The binder covered a largely helical face of a bacterial anti-sigma factor antagonist, where exposed hydrophobic side chains lay among serines and charged residues. The starting design, a 91-residue minibinder, met this surface with its third and fourth helices and the loop between them. All structures and binding effects described here were computed, and none was measured.

Target sequence: MQIAITQHDTIFVLAITGSVDSLNADELTQRFAASTSQGNVHLVADFSLVNYTSSAGLRSLLGAVKSCRLAGGDLRMAAVQPQVKRVLEIAGFTSILKIFPDVRHAVESFTEAA

Starting binder: MSAELRRLLDELRALARDPEQRPAFKRQVRRFVELVKREVRGLSGPERERELREAIDGGQSFFPAFLDFHPSGEDVDDLFEEFVEVIALEQ

Predicted starting complex, target first:
Amino acid sequence: MQIAITQHDTIFVLAITGSVDSLNADELTQRFAASTSQGNVHLVADFSLVNYTSSAGLRSLLGAVKSCRLAGGDLRMAAVQPQVKRVLEIAGFTSILKIFPDVRHAVESFTEAA
Amino acid sequence: MSAELRRLLDELRALARDPEQRPAFKRQVRRFVELVKREVRGLSGPERERELREAIDGGQSFFPAFLDFHPSGEDVDDLFEEFVEVIALEQ
């Protein structure tokens, strides 16, 4: 798993590559926490190159979205592959997370007030 | 969805919310997966997609509650991964 971070004004995009599992989910959690601890609470998780996620990856996302929302922001997802979206559905995440077809739409969603 | 799968879903929804019934929940989740595999065997195209969508919706009806009442742990993670491997990923 690789994580690349880019910034669009106050919005941080975490581009995740590979599989998210119990061996690397702690790294993902730490990257989300580093952003929120610095006051960057508008996050986009770019899942375009993620083909698998375990329950550990889902718990990392849940923790991050809760932290962002508590601080007045949000974590939004972009470009989720169909098989990963089905995993999110089974875990109940599609009713919690805002999911966009690509990074641009997810980033723009923060500036459109909503 | 077969009558057997529907009865199993009702049981799974009840077991998911009971921490004392964790072993029974795990057994019945595995049974649900095997029944779905059997029922989709030989199906293709829209029929297979429809049956798998019903299984996904079924899982959504009990897994969120189970994950809420059972903190992370290897056996909880393994069970969820077994389910999604067949129902969500091996398509």

## Candidate 1: a proline in helix 3

Swapping binder Pro64 to Ile made predicted affinity fall sharply. The proline had rested on target Ala91, and without it no reliable binding arrangement emerged. Isoleucine is branched and lacks proline's backbone constraint, so it may have altered how helix 3 sat against the target.

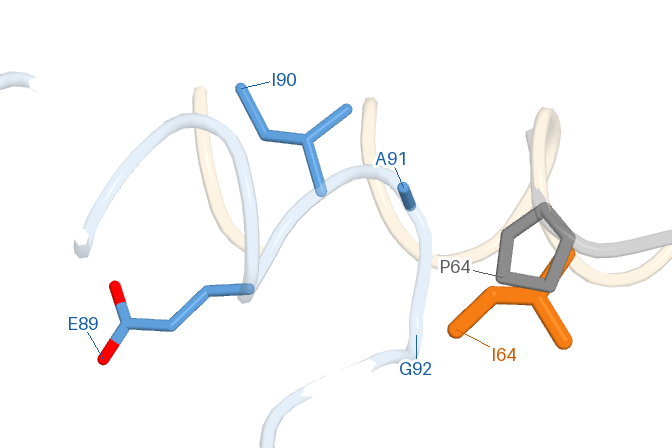
Pro64 to Ile beside target Glu89, Ile90, Ala91 and Gly92, overlaid on the earlier pose, with the old side chain gray, the new one orange and the target blue. Only one of the repeated predictions is pictured each time, with dashes for its possible hydrogen bonds; the discussion ignores those that don't recur across predictions.

## Candidate 2: both contact helices

Gln60 to Tyr, Phe63 to Ile, Phe83 to Met and Ala88 to Asn were together predicted to bind far more weakly. Binder Gln60 had hydrogen-bonded to the backbone of target Glu89, both phenylalanines had touched target Ile90, and Ala88 had made a backbone hydrogen bond to target Arg86. The variant could not be placed with confidence, and no single swap could be blamed.

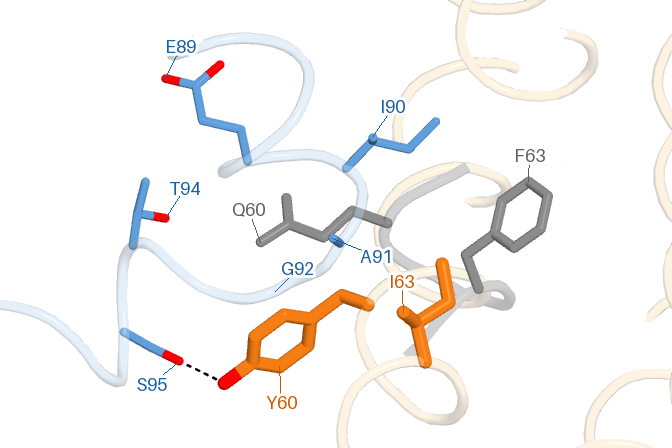
Gln60 to Tyr and Phe63 to Ile, near target Glu89, Ile90, Ala91 and Gly92.

## Candidate 3: the end of helix 4

Binder Leu89 to Glu left predicted affinity essentially unchanged, so the starting design remained the current lead. The leucine had lain against target Tyr52, Gln83 and Val87, whereas the glutamate found no lasting partner. The binder shifted, loosening some contacts with target Arg86, Glu89 and Ile90 while reaching Gly92, Phe93 and Ile96. Those gains may have offset the losses.

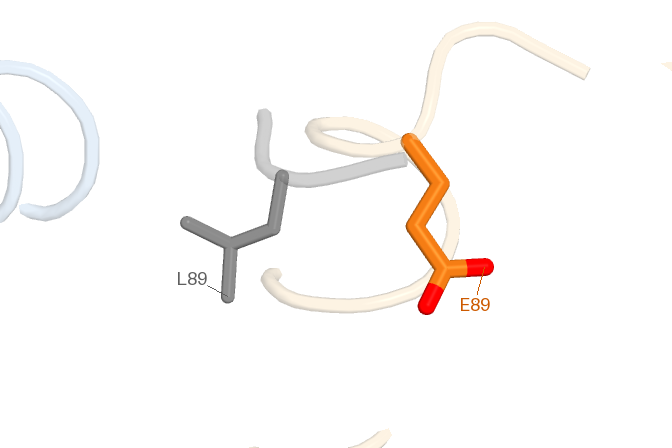
Leu89 to Glu, with the old binder overlaid on the new pose and no target residue close enough to draw.

## Candidate 4: four polar replacements

The combination of Pro64 to Gln, Pro71 to Ser, Glu81 to Gln and Ala88 to Arg underperformed badly in silico. Binder Pro64, Glu81 and Ala88 had touched target Ala91, Ser54 and Arg86, respectively, while loop residue Pro71 had no regular partner. No dependable pose resulted. Losing Pro64 was a plausible cause, given candidate 1, but was not isolated here.

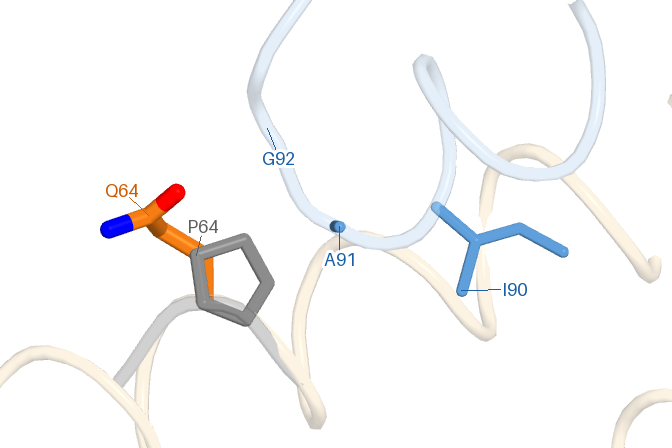
Pro64 to Gln, overlaid on the earlier pose near target Ile90, Ala91 and Gly92.

## Candidate 5: around the middle of the interface

Predicted affinity fell steeply with Phe63 to Leu, Phe80 to Ala, Glu81 to Lys and Ile87 to Val. Binder Phe80 had spanned target Ser55, Leu58, Val87, Ile90 and Ala91, a patch that alanine is too small to cover. The other swaps shrank side chains at or near target Ile90 and reversed a charge beside target Ser54. Lost hydrophobic packing might explain why the pose became uncertain, though the four effects could not be separated.

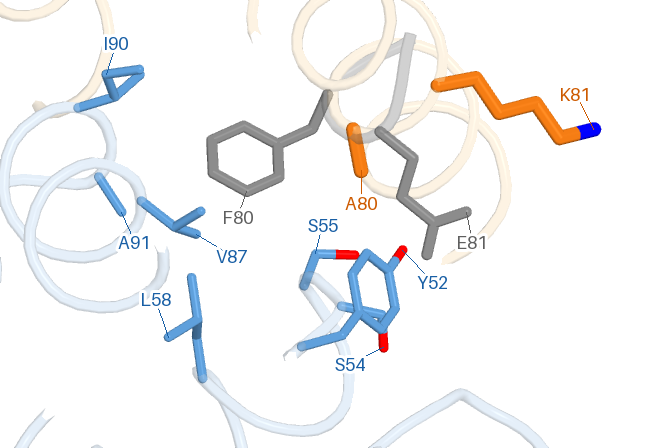
Phe80 to Ala and Glu81 to Lys, overlaid on the earlier pose near target Ser54, Ser55, Leu58, Val87, Ile90 and Ala91.

## Candidate 6: a glycine in helix 3

On its own, binder Gly59 to Leu was predicted to destabilize the complex severely. The glycine had only grazed target Ile90, and the leucine variant had no convincing placement. Perhaps the absence of a side chain left room needed by the target or by neighbouring binder residues.

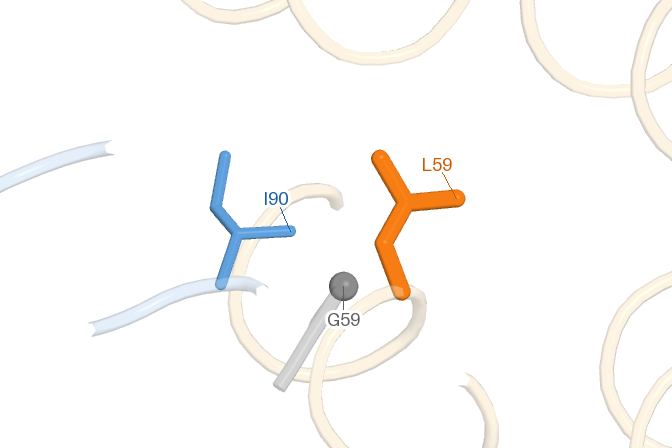
Gly59 to Leu beside target Ile90.

## Candidate 7: three acids and an aromatic ring

Ile56 to Glu, Leu67 to Phe, Glu81 to Asp and Gln91 to Asp were together predicted to bind more tightly, and this candidate became the current lead. Binder Ile56 had leaned on target Arg86 and Ile90; glutamate kept the Ile90 contact and formed a salt bridge with Arg86. Where binder Leu67 had reached only target Ala91, the broader phenylalanine met Ser55, Leu58, Arg59 and Phe93.

Binder Asp81 merely brushed target Ser55, replacing a contact with Ser54, and binder Asp91 had no stable partner. Elsewhere, binder Asp68 paired with target Lys66, while Phe63 lost target Ile90. The new charge pairs and wider aromatic coverage were plausible contributors, but no swap was tested alone.

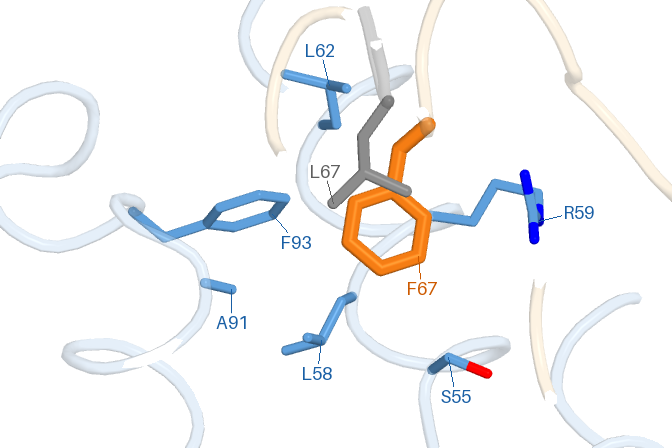
Leu67 to Phe among target Ser55, Leu58, Arg59, Leu62, Ala91 and Phe93, with the old binder overlaid on the new pose.

## Candidate 8: the loop and helix 4

With Pro71 to Asn and Ala88 to Lys, predicted affinity rose, and both swaps joined the current lead. Binder Asn71 kept the backbone hydrogen bond that Pro71 had by then formed with target Arg59. Ala88 had skimmed target Ile90, and Lys88 made no consistent contact.

Neither side chain directly explained the gain, which may have come from reseating helix 3. Binder Gln60 now lay against target Glu89 and Ile90, and Phe63 regained Ile90, although contacts with target Gly92, Ile96 and Lys66 were lost.

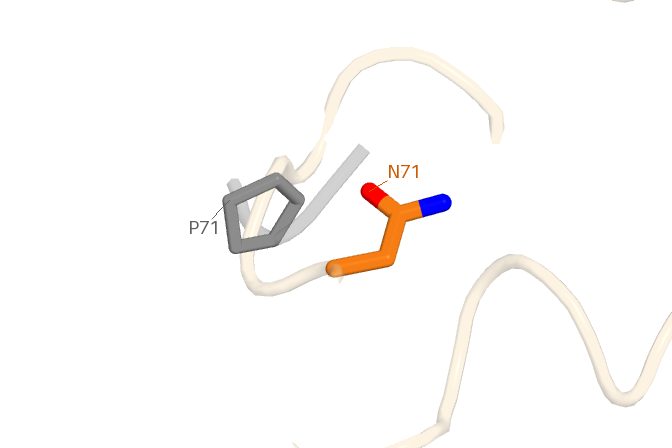
Pro71 to Asn, with the old binder overlaid on the new pose and no target residue within drawing range.

## Candidate 9: position 64 in a new setting

Introduced into the current lead, binder Pro64 to Ile was predicted to bind much worse. Isoleucine kept the proline's contacts with target Ala91 and Gly92 and added Phe93 and Ile96, and the salt bridge to target Lys66 returned. However, binder Gln60, Phe63 and Phe67 lost their packing against target Glu89, Ile90 and Ala91, respectively. The branched side chain may have gained its extra reach by displacing its neighbours.

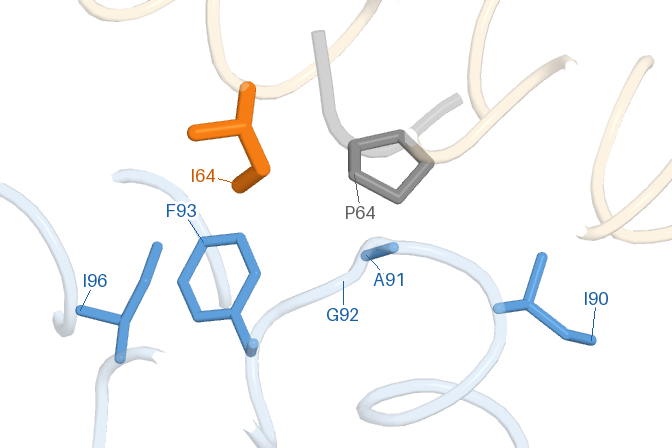
Pro64 to Ile near target Ile90, Ala91, Gly92, Phe93 and Ile96.

## Candidate 10: a glutamate in the loop

Binder Glu74 to Thr outperformed the current lead in silico and replaced it. Despite its complementary charge, the glutamate had made only glancing contact with target Arg59. Threonine settled against that arginine, and binder Phe83 gained a contact with target Ile90. A short side chain apparently suited this spot better than a long, flexible acid, perhaps because binder Asp77 already offered Arg59 a negative charge.

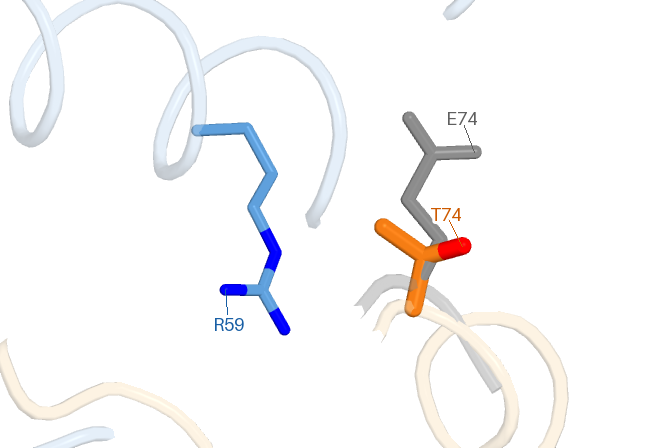
Glu74 to Thr beside target Arg59.

## Candidate 11: four hydrophobic replacements

Phe63 to Leu, Pro64 to Val, Ser72 to Ile and Phe80 to Trp were predicted to destabilize the complex greatly. Binder Phe63, Pro64 and Phe80 had together covered target Leu58, Val87, Ile90, Ala91 and Gly92, while Ser72 had no persistent contact. No trustworthy pose remained. Tryptophan here and alanine in candidate 5 hinted that position 80 needed a close size match, but both had come with other swaps.

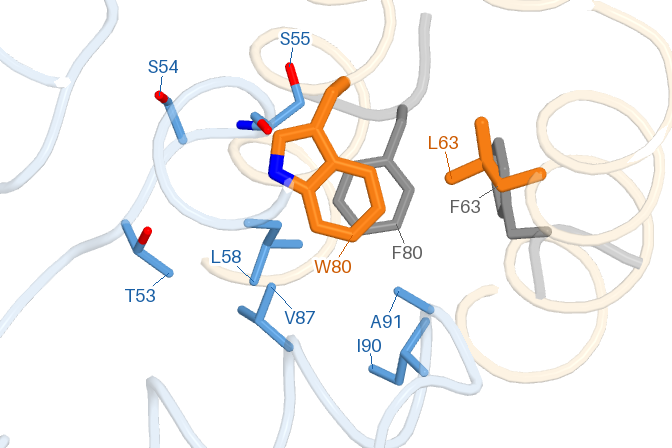
Phe80 to Trp and Phe63 to Leu, near target Ser55, Leu58, Val87, Ile90 and Ala91.

## Candidate 12: helix 3 and the loop

Pairing Gly59 to Leu with Asn71 to Pro produced a large fall in predicted affinity. Binder Gly59 and Asn71 had only just reached target Ile90 and Arg59, respectively, yet the variant's placement was unresolved. Leucine was the likelier cause, since it had done similar damage alone and earlier leads had accommodated Pro71.

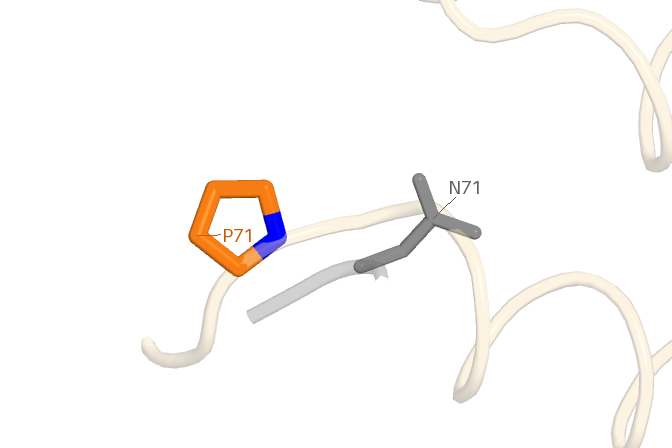
Asn71 to Pro, overlaid on the earlier pose, with no target residue near enough to show.

## Candidate 13: one swap on each helix

The candidate carrying Pro64 to Ile and Ile87 to Leu was predicted to bind far more weakly. Binder Leu87 rested on target Ile90, where Ile87 had only skirted Arg86. But the binder moved, and position 64 traded target Ala91 and Gly92 for Phe93 and Ile96. Binder Gln60 and Phe63 lost their packing on target Glu89 and Ile90, a resemblance to candidate 9 that cast suspicion on Ile64.

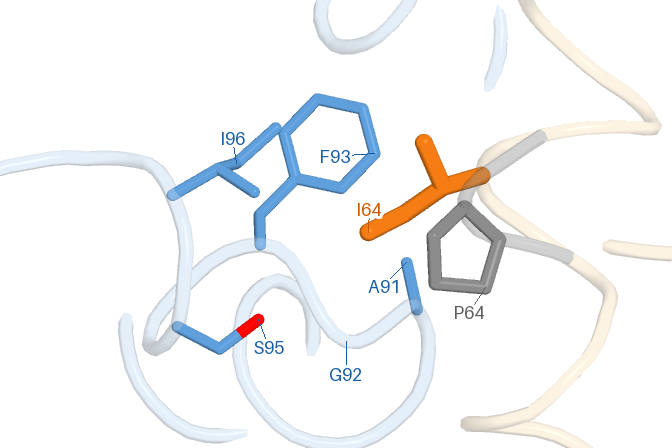
Pro64 to Ile near target Ala91, Gly92, Phe93 and Ile96, with the old binder overlaid on the new pose.

## Candidate 14: redistributing bulk

Gly59 to Ile, Gln60 to Phe, Phe67 to Ile and Phe83 to Met underperformed the current lead in silico by a wide margin. These swaps added bulk at binder position 59, removed the amide that bonded to the backbone of target Glu89, and took aromatic rings away from target Leu58, Phe93 and Ile90. Any of them might have accounted for the lack of a credible pose.

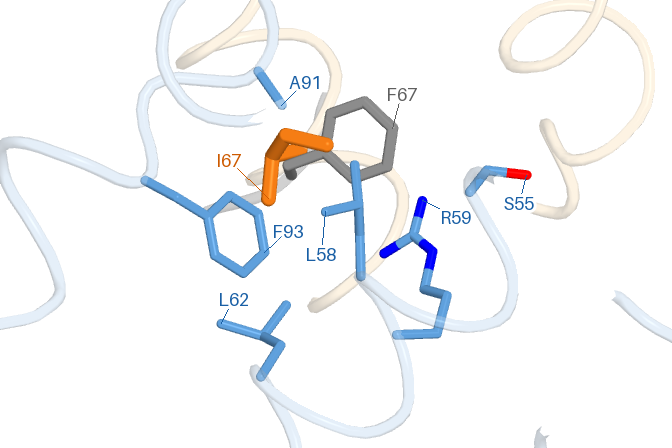
Phe67 to Ile, overlaid on the earlier pose among target Ser55, Leu58, Arg59, Leu62, Ala91 and Phe93.

## Candidate 15: polar contacts and the loop

Predicted affinity dropped heavily after Glu56 to Asp, Gln60 to Glu, Asn71 to His and Gly73 to Ile, and no pose could be trusted. A shorter acid might have struggled to reach target Arg86. Glutamate at binder position 60 could not donate glutamine's hydrogen bond and might have repelled target Glu89. The loop swaps lay beside target Arg59, to which Gly73 had made a backbone hydrogen bond. These possibilities remained unseparated.

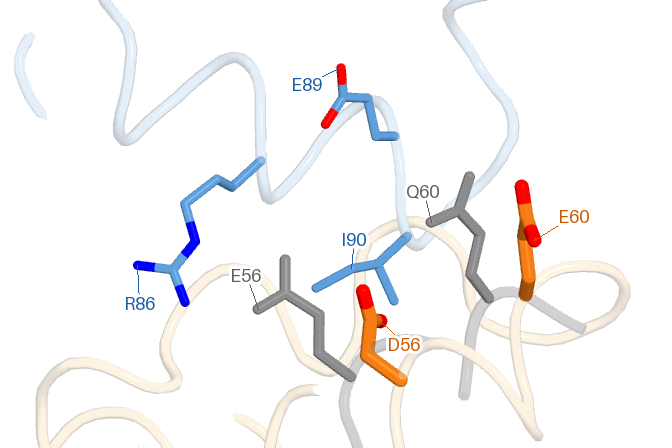
Gln60 to Glu and Glu56 to Asp, overlaid on the earlier pose near target Arg86, Glu89 and Ile90.

## Candidate 16: two positions in helix 4

Phe83 to Trp with Lys88 to Ala was predicted to bind much worse, and the complex was not modelled with confidence. Binder Phe83 had sat against target Ile90, while Lys88 had just brushed target Tyr52. Earlier leads had carried Ala88, so crowding by the larger tryptophan seemed the more probable explanation.

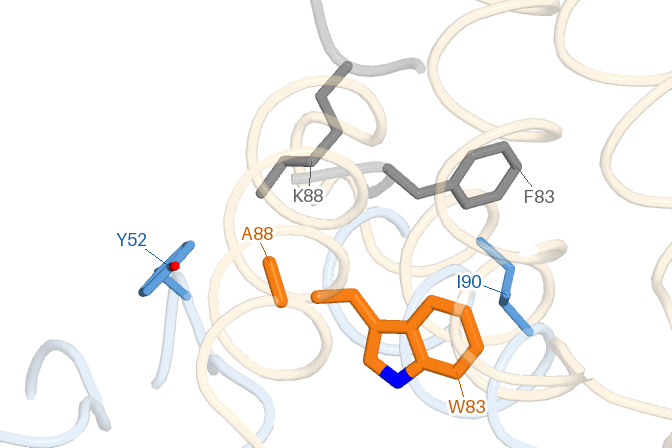
Phe83 to Trp and Lys88 to Ala, overlaid on the earlier pose near target Tyr52 and Ile90.

## The resulting design and what the target wanted

Candidate 10 was the best overall, with a confidently modelled interface, and was predicted to bind far better than the starting design. It carried Ile56 to Glu, Leu67 to Phe, Pro71 to Asn, Glu74 to Thr, Glu81 to Asp, Ala88 to Lys and Gln91 to Asp.

Final binder: MSAELRRLLDELRALARDPEQRPAFKRQVRRFVELVKREVRGLSGPERERELREAEDGGQSFFPAFFDFHNSGTDVDDLFDEFVEVIKLED

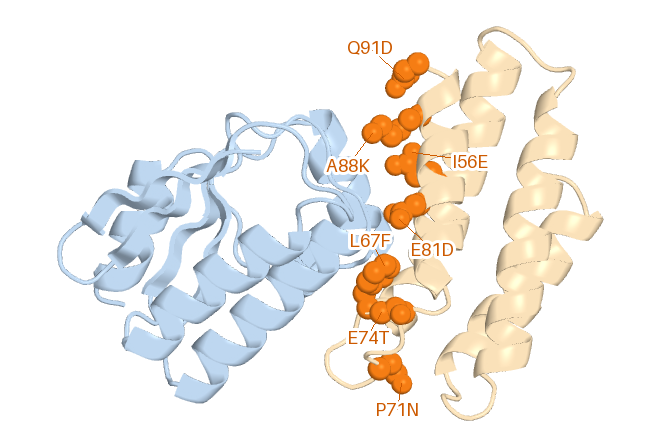
The whole final complex, with the target pale blue, the binder pale orange and side chains that differ from the start as orange spheres.

The predictions favored a hydrophobic centre built largely from phenylalanines. Binder Phe63, Phe80 and Phe83 surrounded target Ile90, Phe80 and Val84 covered Val87, and Phe67 spanned Leu58, Ala91 and Phe93. In the loop, binder Phe69 lay against target Leu62, Val65, Lys66 and Ile96.

Around that centre, they favored matched polar partners: binder Glu56 for target Arg86, the Gln60 amide for the backbone of target Glu89, and Asp81, which in the final model hydrogen-bonded to target Ser55. Target Arg59 was met by binder Asp77, the Gly73 backbone and the compact Thr74, the only improvement traced to a single swap.

The predictions argued most directly against replacing binder Pro64 or adding bulk at Gly59, even when, as with Ile64, the new side chain touched more of the target. They also disfavored resizing the phenylalanines at 63, 67, 80 and 83 or giving up the amide at 60, although that evidence came only from combined swaps.